# Fitting a minibinder to a bacterial reactive intermediate/imine deaminase

How does a small protein grip a surface where acidic, basic and oily side chains lie close together? Charged groups give up favorable contact with water when buried, and a partner that suits one may repel its neighbor. This is the problem posed by a largely helical site on a bacterial reactive intermediate/imine deaminase, the target of an 83-residue minibinder.

Target sequence: MKTIFTENAPAPVGPYAQAILTTNTNLLFCSGQLGIVRGQSSLVSQDVDKQAGQIFRNIEAVIEAAGCSAENIIKVNIFLTDLNDFAAVNKIFSDFFENHKPARSTVEVSRLPMDAKIEIECIAETS

Starting binder: GWRNLSEDTVREMILEKAAELGYPNIEVSNISAKFLPLLDFHRVSADAIDLDNGHRLRILGKIIRLDDGKTLEILMAVHDLDQ

Predicted structure:
């Protein structure tokens, strides 16, 4: 397996990698992202829209470091602290993926790290 | 304007960043920069040839505006397709 790291996304703050690339199955497993700008320790905003936007910027940086683009993402998990935010997140999701439609799960959770409103993780397939 | 960056601007940003990443002598082609309106960045891709060794390169990245609303930054990765 290969450990993926880029300075263009937030560095891990614990015992995990930004993503892991399998060697025999061409799958990229990405850690969940919060709306934090690389090099900073706080959320970009309390607004779910701005958190989601920053999350997708972080995800794109991580997958690009593995040679993938948004079209290579096959599965997305969205964790929200309030499902009423789903419609707003959907607009940003659609902007990021354009015509690509990955498999997706969206659930409400009690809490997220740093009291974030949203966390997103994904799995990609390398070409 | 910001929503419509010229290819020349994108090319110069790619060349400058590539040099920082260890690719100072490249020929860039097939530059694409697509603006994502709600995310407010340009998704960037390009092909390149490393003129030092003849290797084909693939460039993937994005151009963002910094907090001052005027300064642009490119965040990208370079992949050597021949390594």
């Amino acid at each position: 397996m290969k450990t993926i790291f880029t300075e263009n996304a937030p560095a891990p703050v614990g015992p995990y990698a930004q993503a892991i690339l399998t060697t025999n199955t061409n799958l990229l497993f990405c850690s969940g992202q919060l709306g934090i700008v690389r090099g900073q320790s706080s959320l970009v905003s309390q607004d779910v829209d701005k958190q989601a936007g920053q999350i997708f910027r972080n995800i794109e940086a991580v997958i690009e470091a593995a040679g993938c683009s948004a079209e290579n993402i096959i599965k997305v998990n969205i964790f929200l602290t309030d499902l009423n935010d789903f419609a707003a997140v959907n607009k940003i999701f659609s902007d990021f993926f354009e015509n690509h439609k990955p498999a997706r799960s969206t659930v409400e959770v009690s809490r997220l790290p740093m009291d974030a409103k949203i966390e997103i993780e994904c799995i990609a397939e390398t070409s | 304007g910001w929503r419509n960056l010229s290819e020349d601007t994108v090319r110069e940003m790619i060349l400058e960043k590539a040099a920082e990443l260890g690719y100072p002598n490249i020929e860039v082609s097939n530059i694409s920069a697509k603006f994502l309106p709600l995310l407010d960045f340009h998704r960037v891709s390009a092909d390149a040839i490393d003129l030092d060794n003849g290797h084909r390169l693939r460039i993937l990245g994005k151009i963002i505006r910094l907090d001052d609303g005027k300064t642009l930054e490119i965040l990208m990765a370079v992949h050597d397709l021949d390594q």

Every structure and outcome here is computed, and none is measured. Each variant is made from the incumbent, the best design so far, and compared with it. Target residues are labelled as such, and all others are the binder's.

## The strands and the loop between strands 2 and 3

Q: Is the variant with D40Y, F41Q, L75T and H79Y an improvement or a regression over the starting design?

A: A large predicted regression, so the start remains the incumbent. Originally, D40 and F41 on strand 3 meet target R57, while on strand 5, L75 touches target N8 and H79 hydrogen-bonds to the backbone of target E64 and G67. The variant cannot be placed reliably, and no single substitution can be blamed.

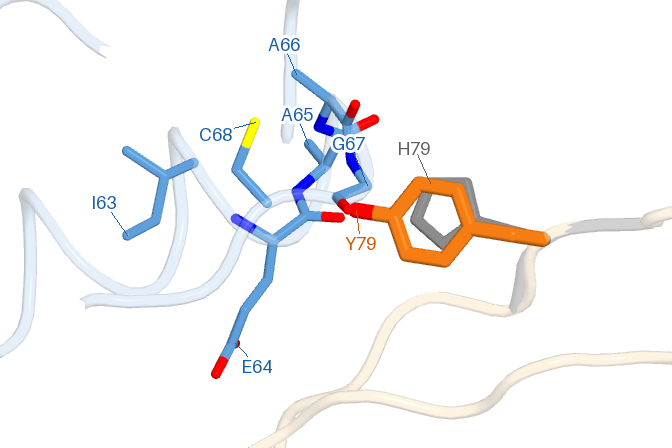
H79Y is overlaid on the earlier pose, with the old side chain gray, the new one orange and target residues I63 to C68 blue. Throughout, dashed lines are the polar contacts of just the one model drawn; the description keeps to bonds found in a majority of the models.

Q: What do K34Y and L39V do to the interaction?

A: They tighten it in the prediction, and both are carried forward. On strand 2, Y34 replaces a salt bridge to target E98 with a hydrogen bond. In the loop, the smaller V39 keeps its backbone hydrogen bonds to target R57 and D95 but gives up packing on target G53, I92 and D95. Nearby, D40 gains a salt bridge to target R57 and F41 reaches target F96. The loop may settle better, though neither substitution is tested alone.

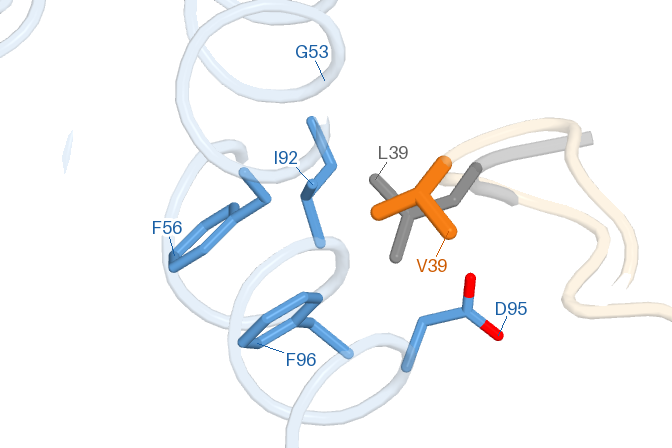
L39V is shown with target G53, F56, I92, D95 and F96.

Q: Do Y34L, V39I, F41V and M76R improve binding, or are they a liability?

A: They are a serious predicted liability and are dropped. No dependable complex emerges. Leucine cannot make the hydrogen bond from Y34 to target E98, and valine probably cannot span target R57, E60 and F96 as F41 does, but the four effects cannot be separated.

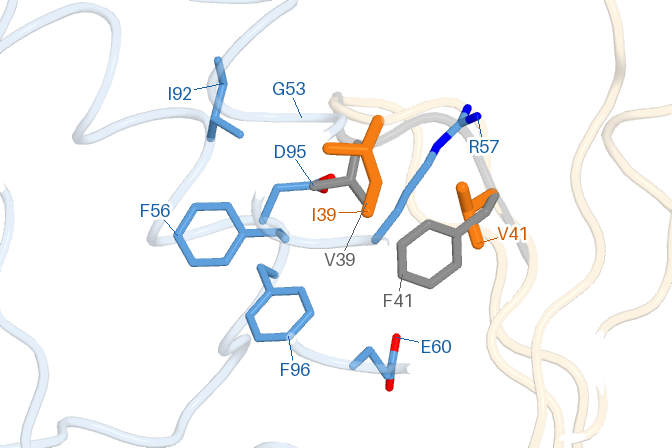
V39I and F41V are overlaid on the earlier pose near target F56, R57, E60 and F96.

Q: Would a variant with E16A, Y34K, L36H and D67E outcompete the incumbent?

A: Yes, it is predicted to, and it becomes the incumbent. K34 restores the salt bridge to target E98. Also on strand 2, where L36 only rested against target E98, H36 hydrogen-bonds to it and to the backbone of target D95. Position 16 in helix 1 makes no steady contact, and loop position 67 only grazes target Q40, before and after. Polar partners for the acidic patch are a plausible, unproven source of the gain.

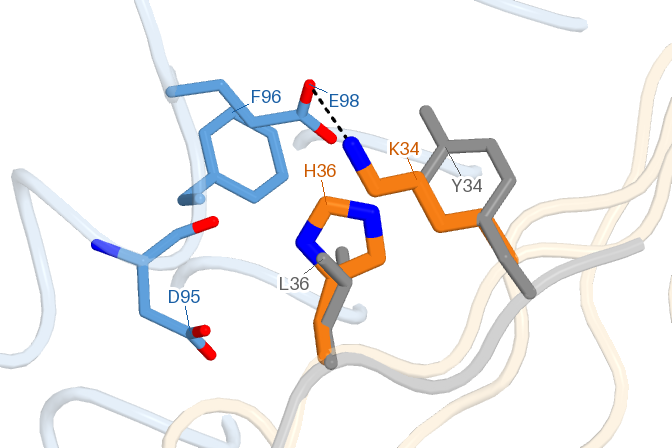
L36H and Y34K are shown with target D95, F96 and E98.

Q: Is the P37N and E73D variant a step forward or back?

A: A large step back in predicted binding, so it is discarded. Loop residue N37 only brushes target D95, where proline packed, while the shorter D73 on strand 5 keeps the salt bridge to target R38. V39 loses packing on target F56 and D95, and F41 on target E60. A looser loop or a pull from the shorter bridge might be responsible.

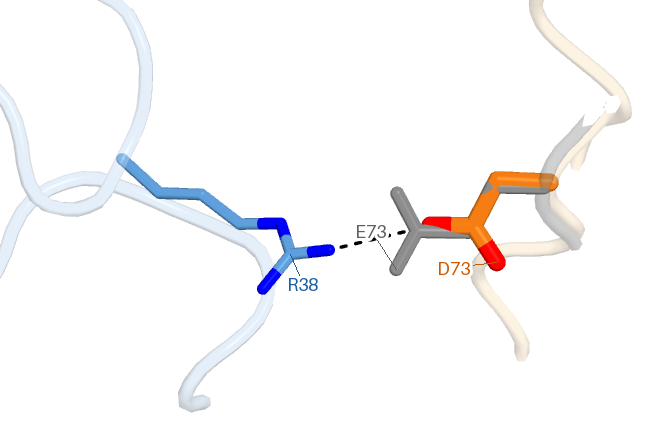
E73D is shown beside target R38.

## Strand 4 and the target helix

Q: What does K62M do to the interaction?

A: It greatly tightens the modelled interaction and joins the incumbent. K62 on strand 4 lay against target R57 and E60 and hydrogen-bonded to the backbone of that arginine. Methionine loses the bond, keeps both packing contacts and adds target A61. The likely lesson is that an uncharged side chain covers this helix without burying a positive charge beside an arginine.

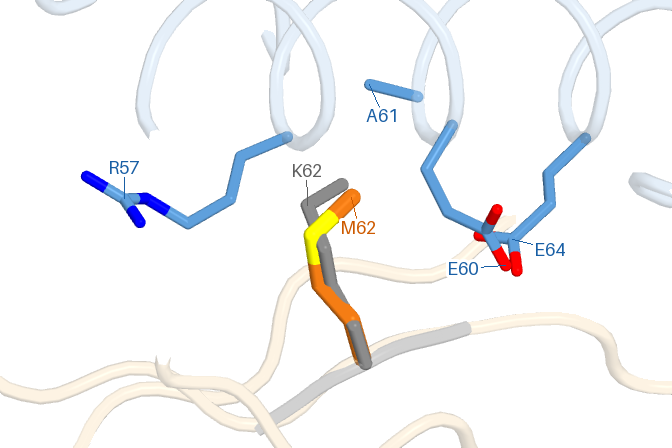
K62M is shown with target R57, E60, A61 and E64.

## Around the acidic patch

Q: Does H36K help binding or hinder it?

A: Neither, by prediction, so H36 stays. Lysine keeps the hydrogen bond to the backbone of target D95 and forms a salt bridge with target E98, but K34 and R43 lose their bridges to that glutamate. The new charge seems to displace existing partners.

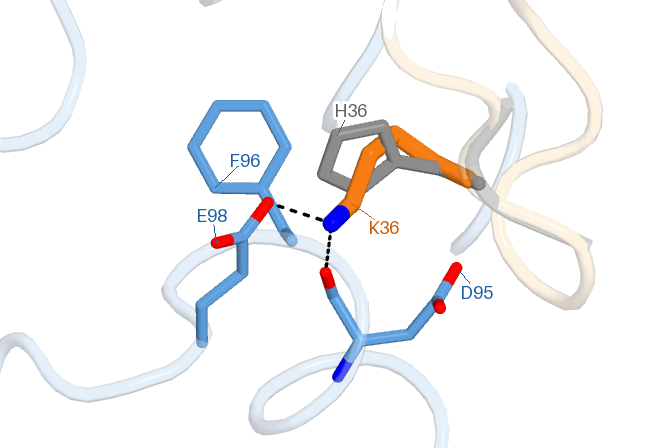
H36K is shown with target D95, F96 and E98.

Q: Would a variant with P37A, L38F, R43I and E73L outcompete the incumbent?

A: No, it is expected to lose badly, and it finds no reliable placement. In the incumbent, R43 on strand 3 pairs with target E60 and E98, E73 pairs with target R38, and L38 lies on target K91, I92 and D95. Oily replacements cannot form those salt bridges, though the loop changes may also hurt.

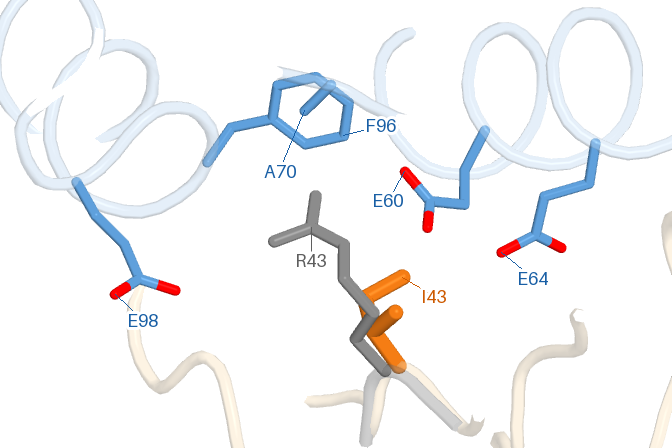
R43I is overlaid on the earlier pose near target E60, F96 and E98.

Q: Is H36L an improvement or a regression?

A: Neither; predicted binding is on par, and the incumbent stands. Leucine still leans on target E98 but lacks histidine's hydrogen bonds to target D95 and E98. Those bonds appear dispensable here, which cautions against crediting histidine for the earlier gain.

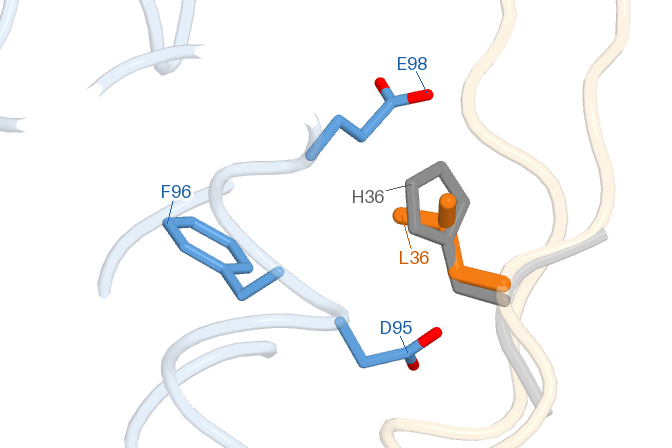
H36L is shown with target D95, F96 and E98.

Q: What do L38D, V39I, G61A and A77N do to the interaction?

A: Nothing notable; the computed interaction holds, and none is kept. D38 gains a salt bridge to target K91 but sits near the like charge of target D95. I39 adds packing on target G53 and R57, binder A61 keeps the backbone bond to target E64, and N77 hydrogen-bonds to the backbone of target A65. Losses elsewhere, including F41 against target F96, may offset these gains.

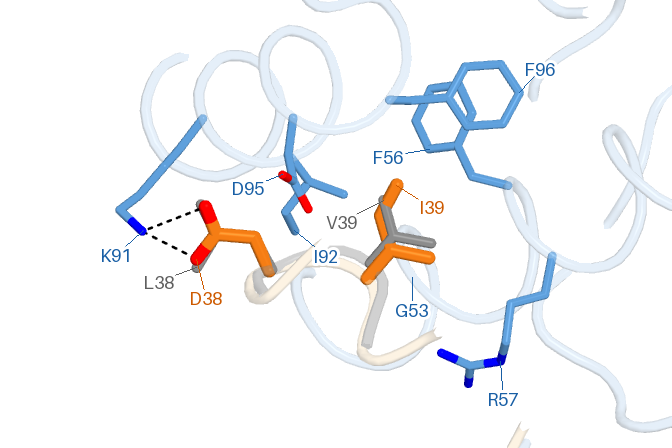
V39I and L38D are shown with target G53, R57, K91 and D95.

Q: Are R43E and E67K an asset or a liability?

A: A severe predicted liability, with no credible bound arrangement, so both are rejected. R43 bridged target E60 and E98, and a glutamate there would probably repel both. E67 hydrogen-bonded to target Q40, so its charge reversal may contribute.

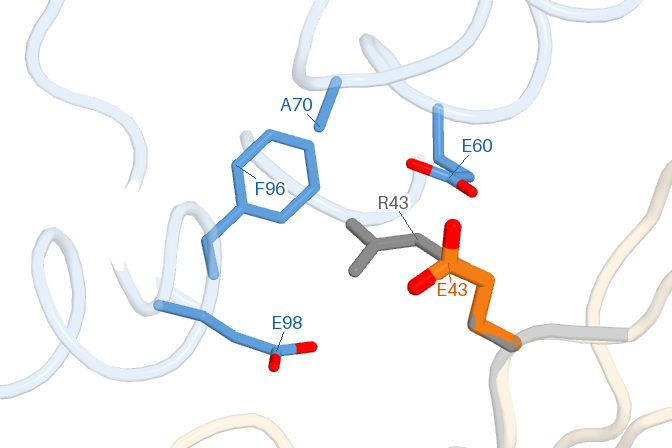
R43E is overlaid on the earlier pose near target E60, A70, F96 and E98.

Q: Would R43V alone outcompete the incumbent?

A: No, it is predicted to lose by a wide margin, and its position on the target is uncertain. Valine can reproduce neither arginine's salt bridges to target E60 and E98 nor its hydrogen bond to the backbone of target F96. Removing this arginine is costly even without introducing a repelling charge.

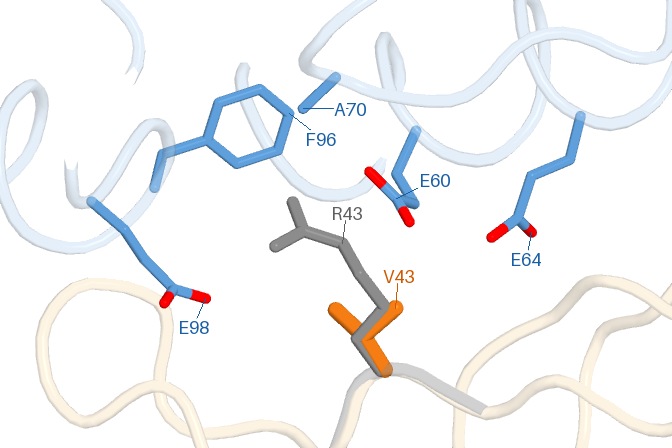
R43V is overlaid on the earlier pose near target E60, E64, F96 and E98.

Q: Is the variant with V39I, D40E, R43K and L75V better or worse than the incumbent?

A: Worse in predicted binding, and it is set aside. I39 adds target G53 and E40 finds a salt bridge with target K50, while V75 loses target R38. K43 keeps the positive charge yet only skims target E60 and F96, without arginine's bridges. Arginine's reach and broad hydrogen-bonding tip may matter, although the other substitutions cloud the comparison.

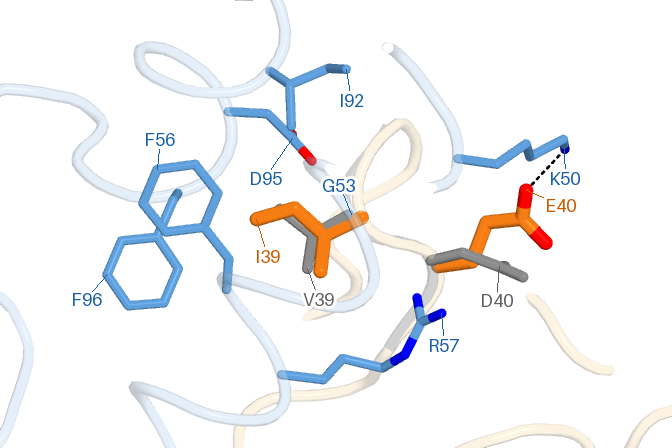
V39I and D40E are shown with target K50, G53, F56 and R57.

Q: How do K34R, D40Q, R43E and E73S affect the interaction?

A: They loosen it sharply in the model, leaving no trustworthy complex, and are dropped. R34 could in principle still pair with target E98, and D40 hardly touched the target. Likelier causes are the acid at position 43, facing target E60 and E98, and serine's inability to form a salt bridge with target R38.

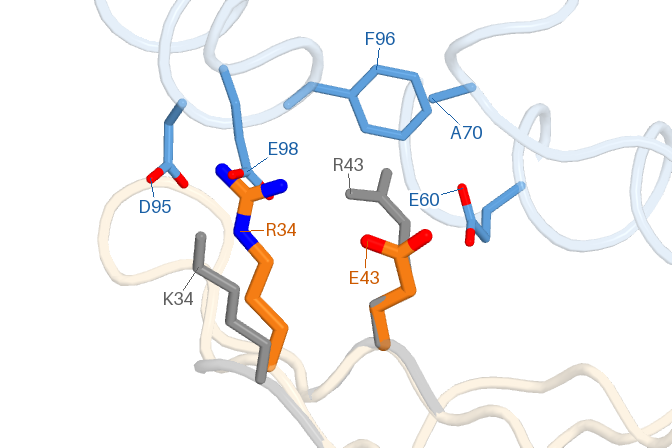
R43E and K34R are overlaid on the earlier pose near target E60, D95 and E98.

## The loop and the strand 5 edge

Q: Do V39L and G61A improve binding, or are they a liability?

A: Neither; they are predicted to be neutral and are not adopted. L39 reaches target G53 and I92 again, but F41 leaves target F96, and binder A61 loses glycine's backbone bond to target E64. Valine therefore has no clear advantage over leucine in this setting.

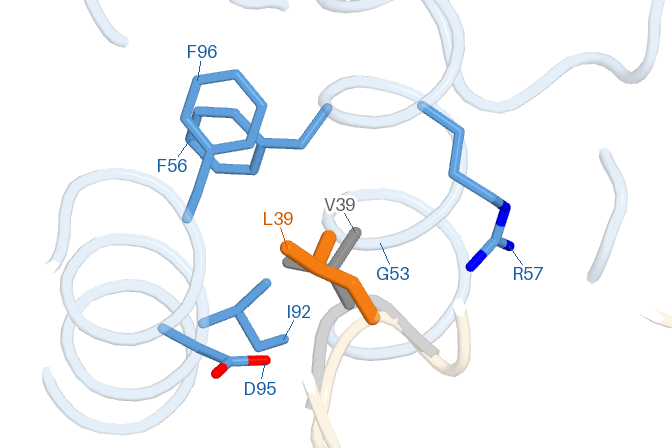
V39L is shown with target G53, F56, I92 and F96.

Q: Would a variant with P37R, D40Q, F41L and L75Q outcompete the incumbent?

A: Plausibly not; they are computed to be evenly matched, so the incumbent stays. R37 gains a backbone hydrogen bond to target D95. L41 keeps target R57 but loses target E60 and F96, and Q75 keeps target N8 but loses target R38. In this combination, position 41 manages without an aromatic ring.

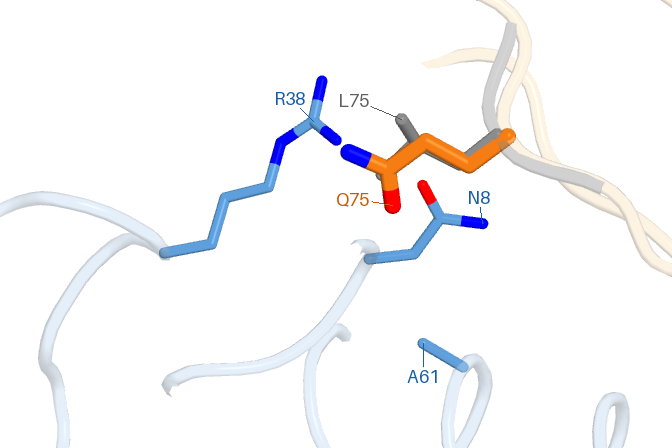
L75Q is shown with target N8, R38 and A61.

Q: Is M76I an improvement or a regression?

A: Neither; it is predicted to perform on par, and M76 remains. Both residues hydrogen-bond to target N8 through the backbone of strand 5, which probably explains the tolerance. New packing of binder I64 on target R57 and of A77 on target E64 brings no evident benefit.

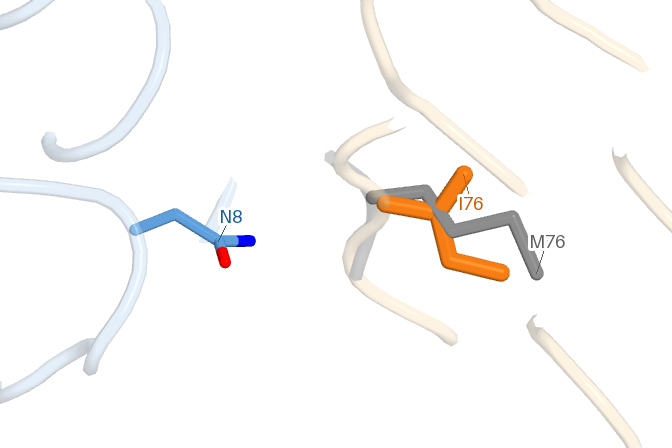
M76I is shown beside target N8.

Q: What do P37L and A77L do to the interaction?

A: Little; the modelled interaction holds, and the incumbent is unchanged. Like proline, L37 scarcely meets target D95, while L77 turns a glancing contact with target A65 into packing. H36 loses its hydrogen bond and R43 its salt bridge to target E98, suggesting that this particular bridge is not all that arginine offers.

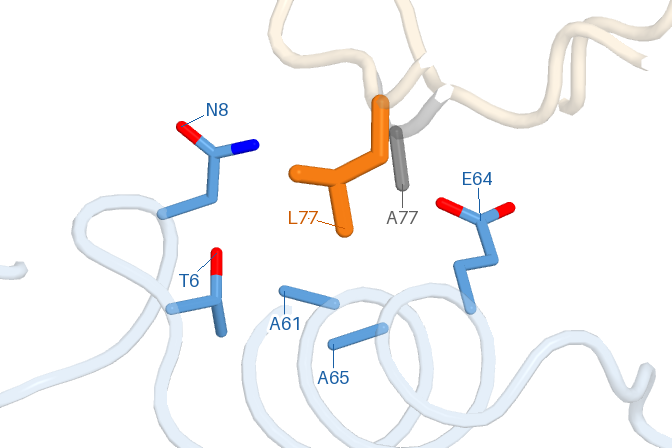
A77L is shown with target N8, A61, E64 and A65.

Q: Do H36K, L38I, M62Q and R65K help binding or hinder it?

A: Neither, according to the prediction, and none is retained. K36 bridges to target E98, I38 preserves leucine's contacts, and position 65 still has no steady partner. Q62 packs on target E60 and bonds to the backbone of target R57, as lysine once did, but without a charge. This supports the inference that neutrality matters at position 62, though its companions could mask a cost.

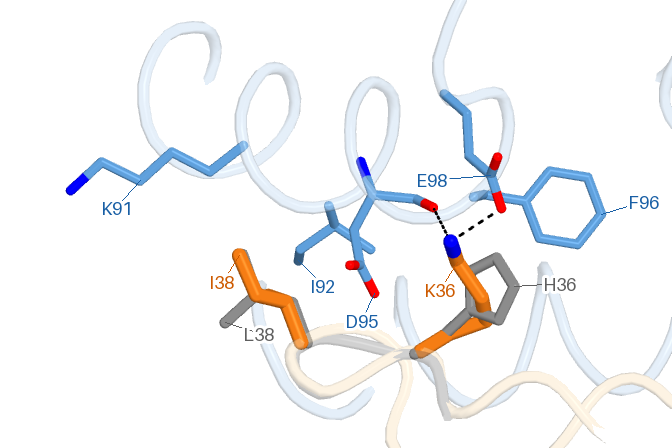
L38I and H36K are shown with target K91, I92, D95 and E98.

## The whole interface

The best design is the K62M variant, which differs from the start by E16A, L36H, L39V, K62M and D67E. It is predicted to bind far better than the start, with a confidently modelled interface.

Final binder: GWRNLSEDTVREMILAKAAELGYPNIEVSNISAKFHPLVDFHRVSADAIDLDNGHRLRILGMIIRLEDGKTLEILMAVHDLDQ

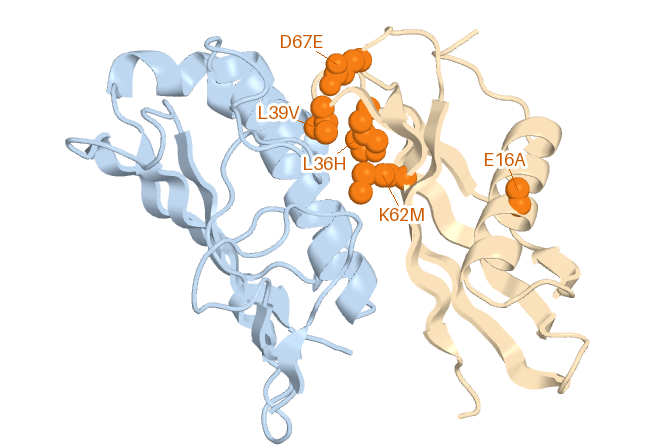
The final complex shows the target in pale blue and the binder in pale orange, with side chains that differ from the start as orange spheres.

The predictions favor arginine at binder position 43, reaching target E60, E98 and the backbone of target F96. They also favor an uncharged side chain at position 62 beside target R57, with methionine the best supported. Around these, they suit an aliphatic residue at 39 against target F96, with the loop backbone bonded to target R57 and D95. E73, paired with target R38, and H79, bonded to the backbone of target E64 and G67, seem worth keeping, although they are only ever changed alongside other residues.

Positions 36 and 76 accept the single substitutions tried, and extra contacts from positions 39 and 77 bring no net predicted gain in the combinations tested. What the predictions most disfavor is a lysine at 62, or an oily or acidic side chain in place of R43.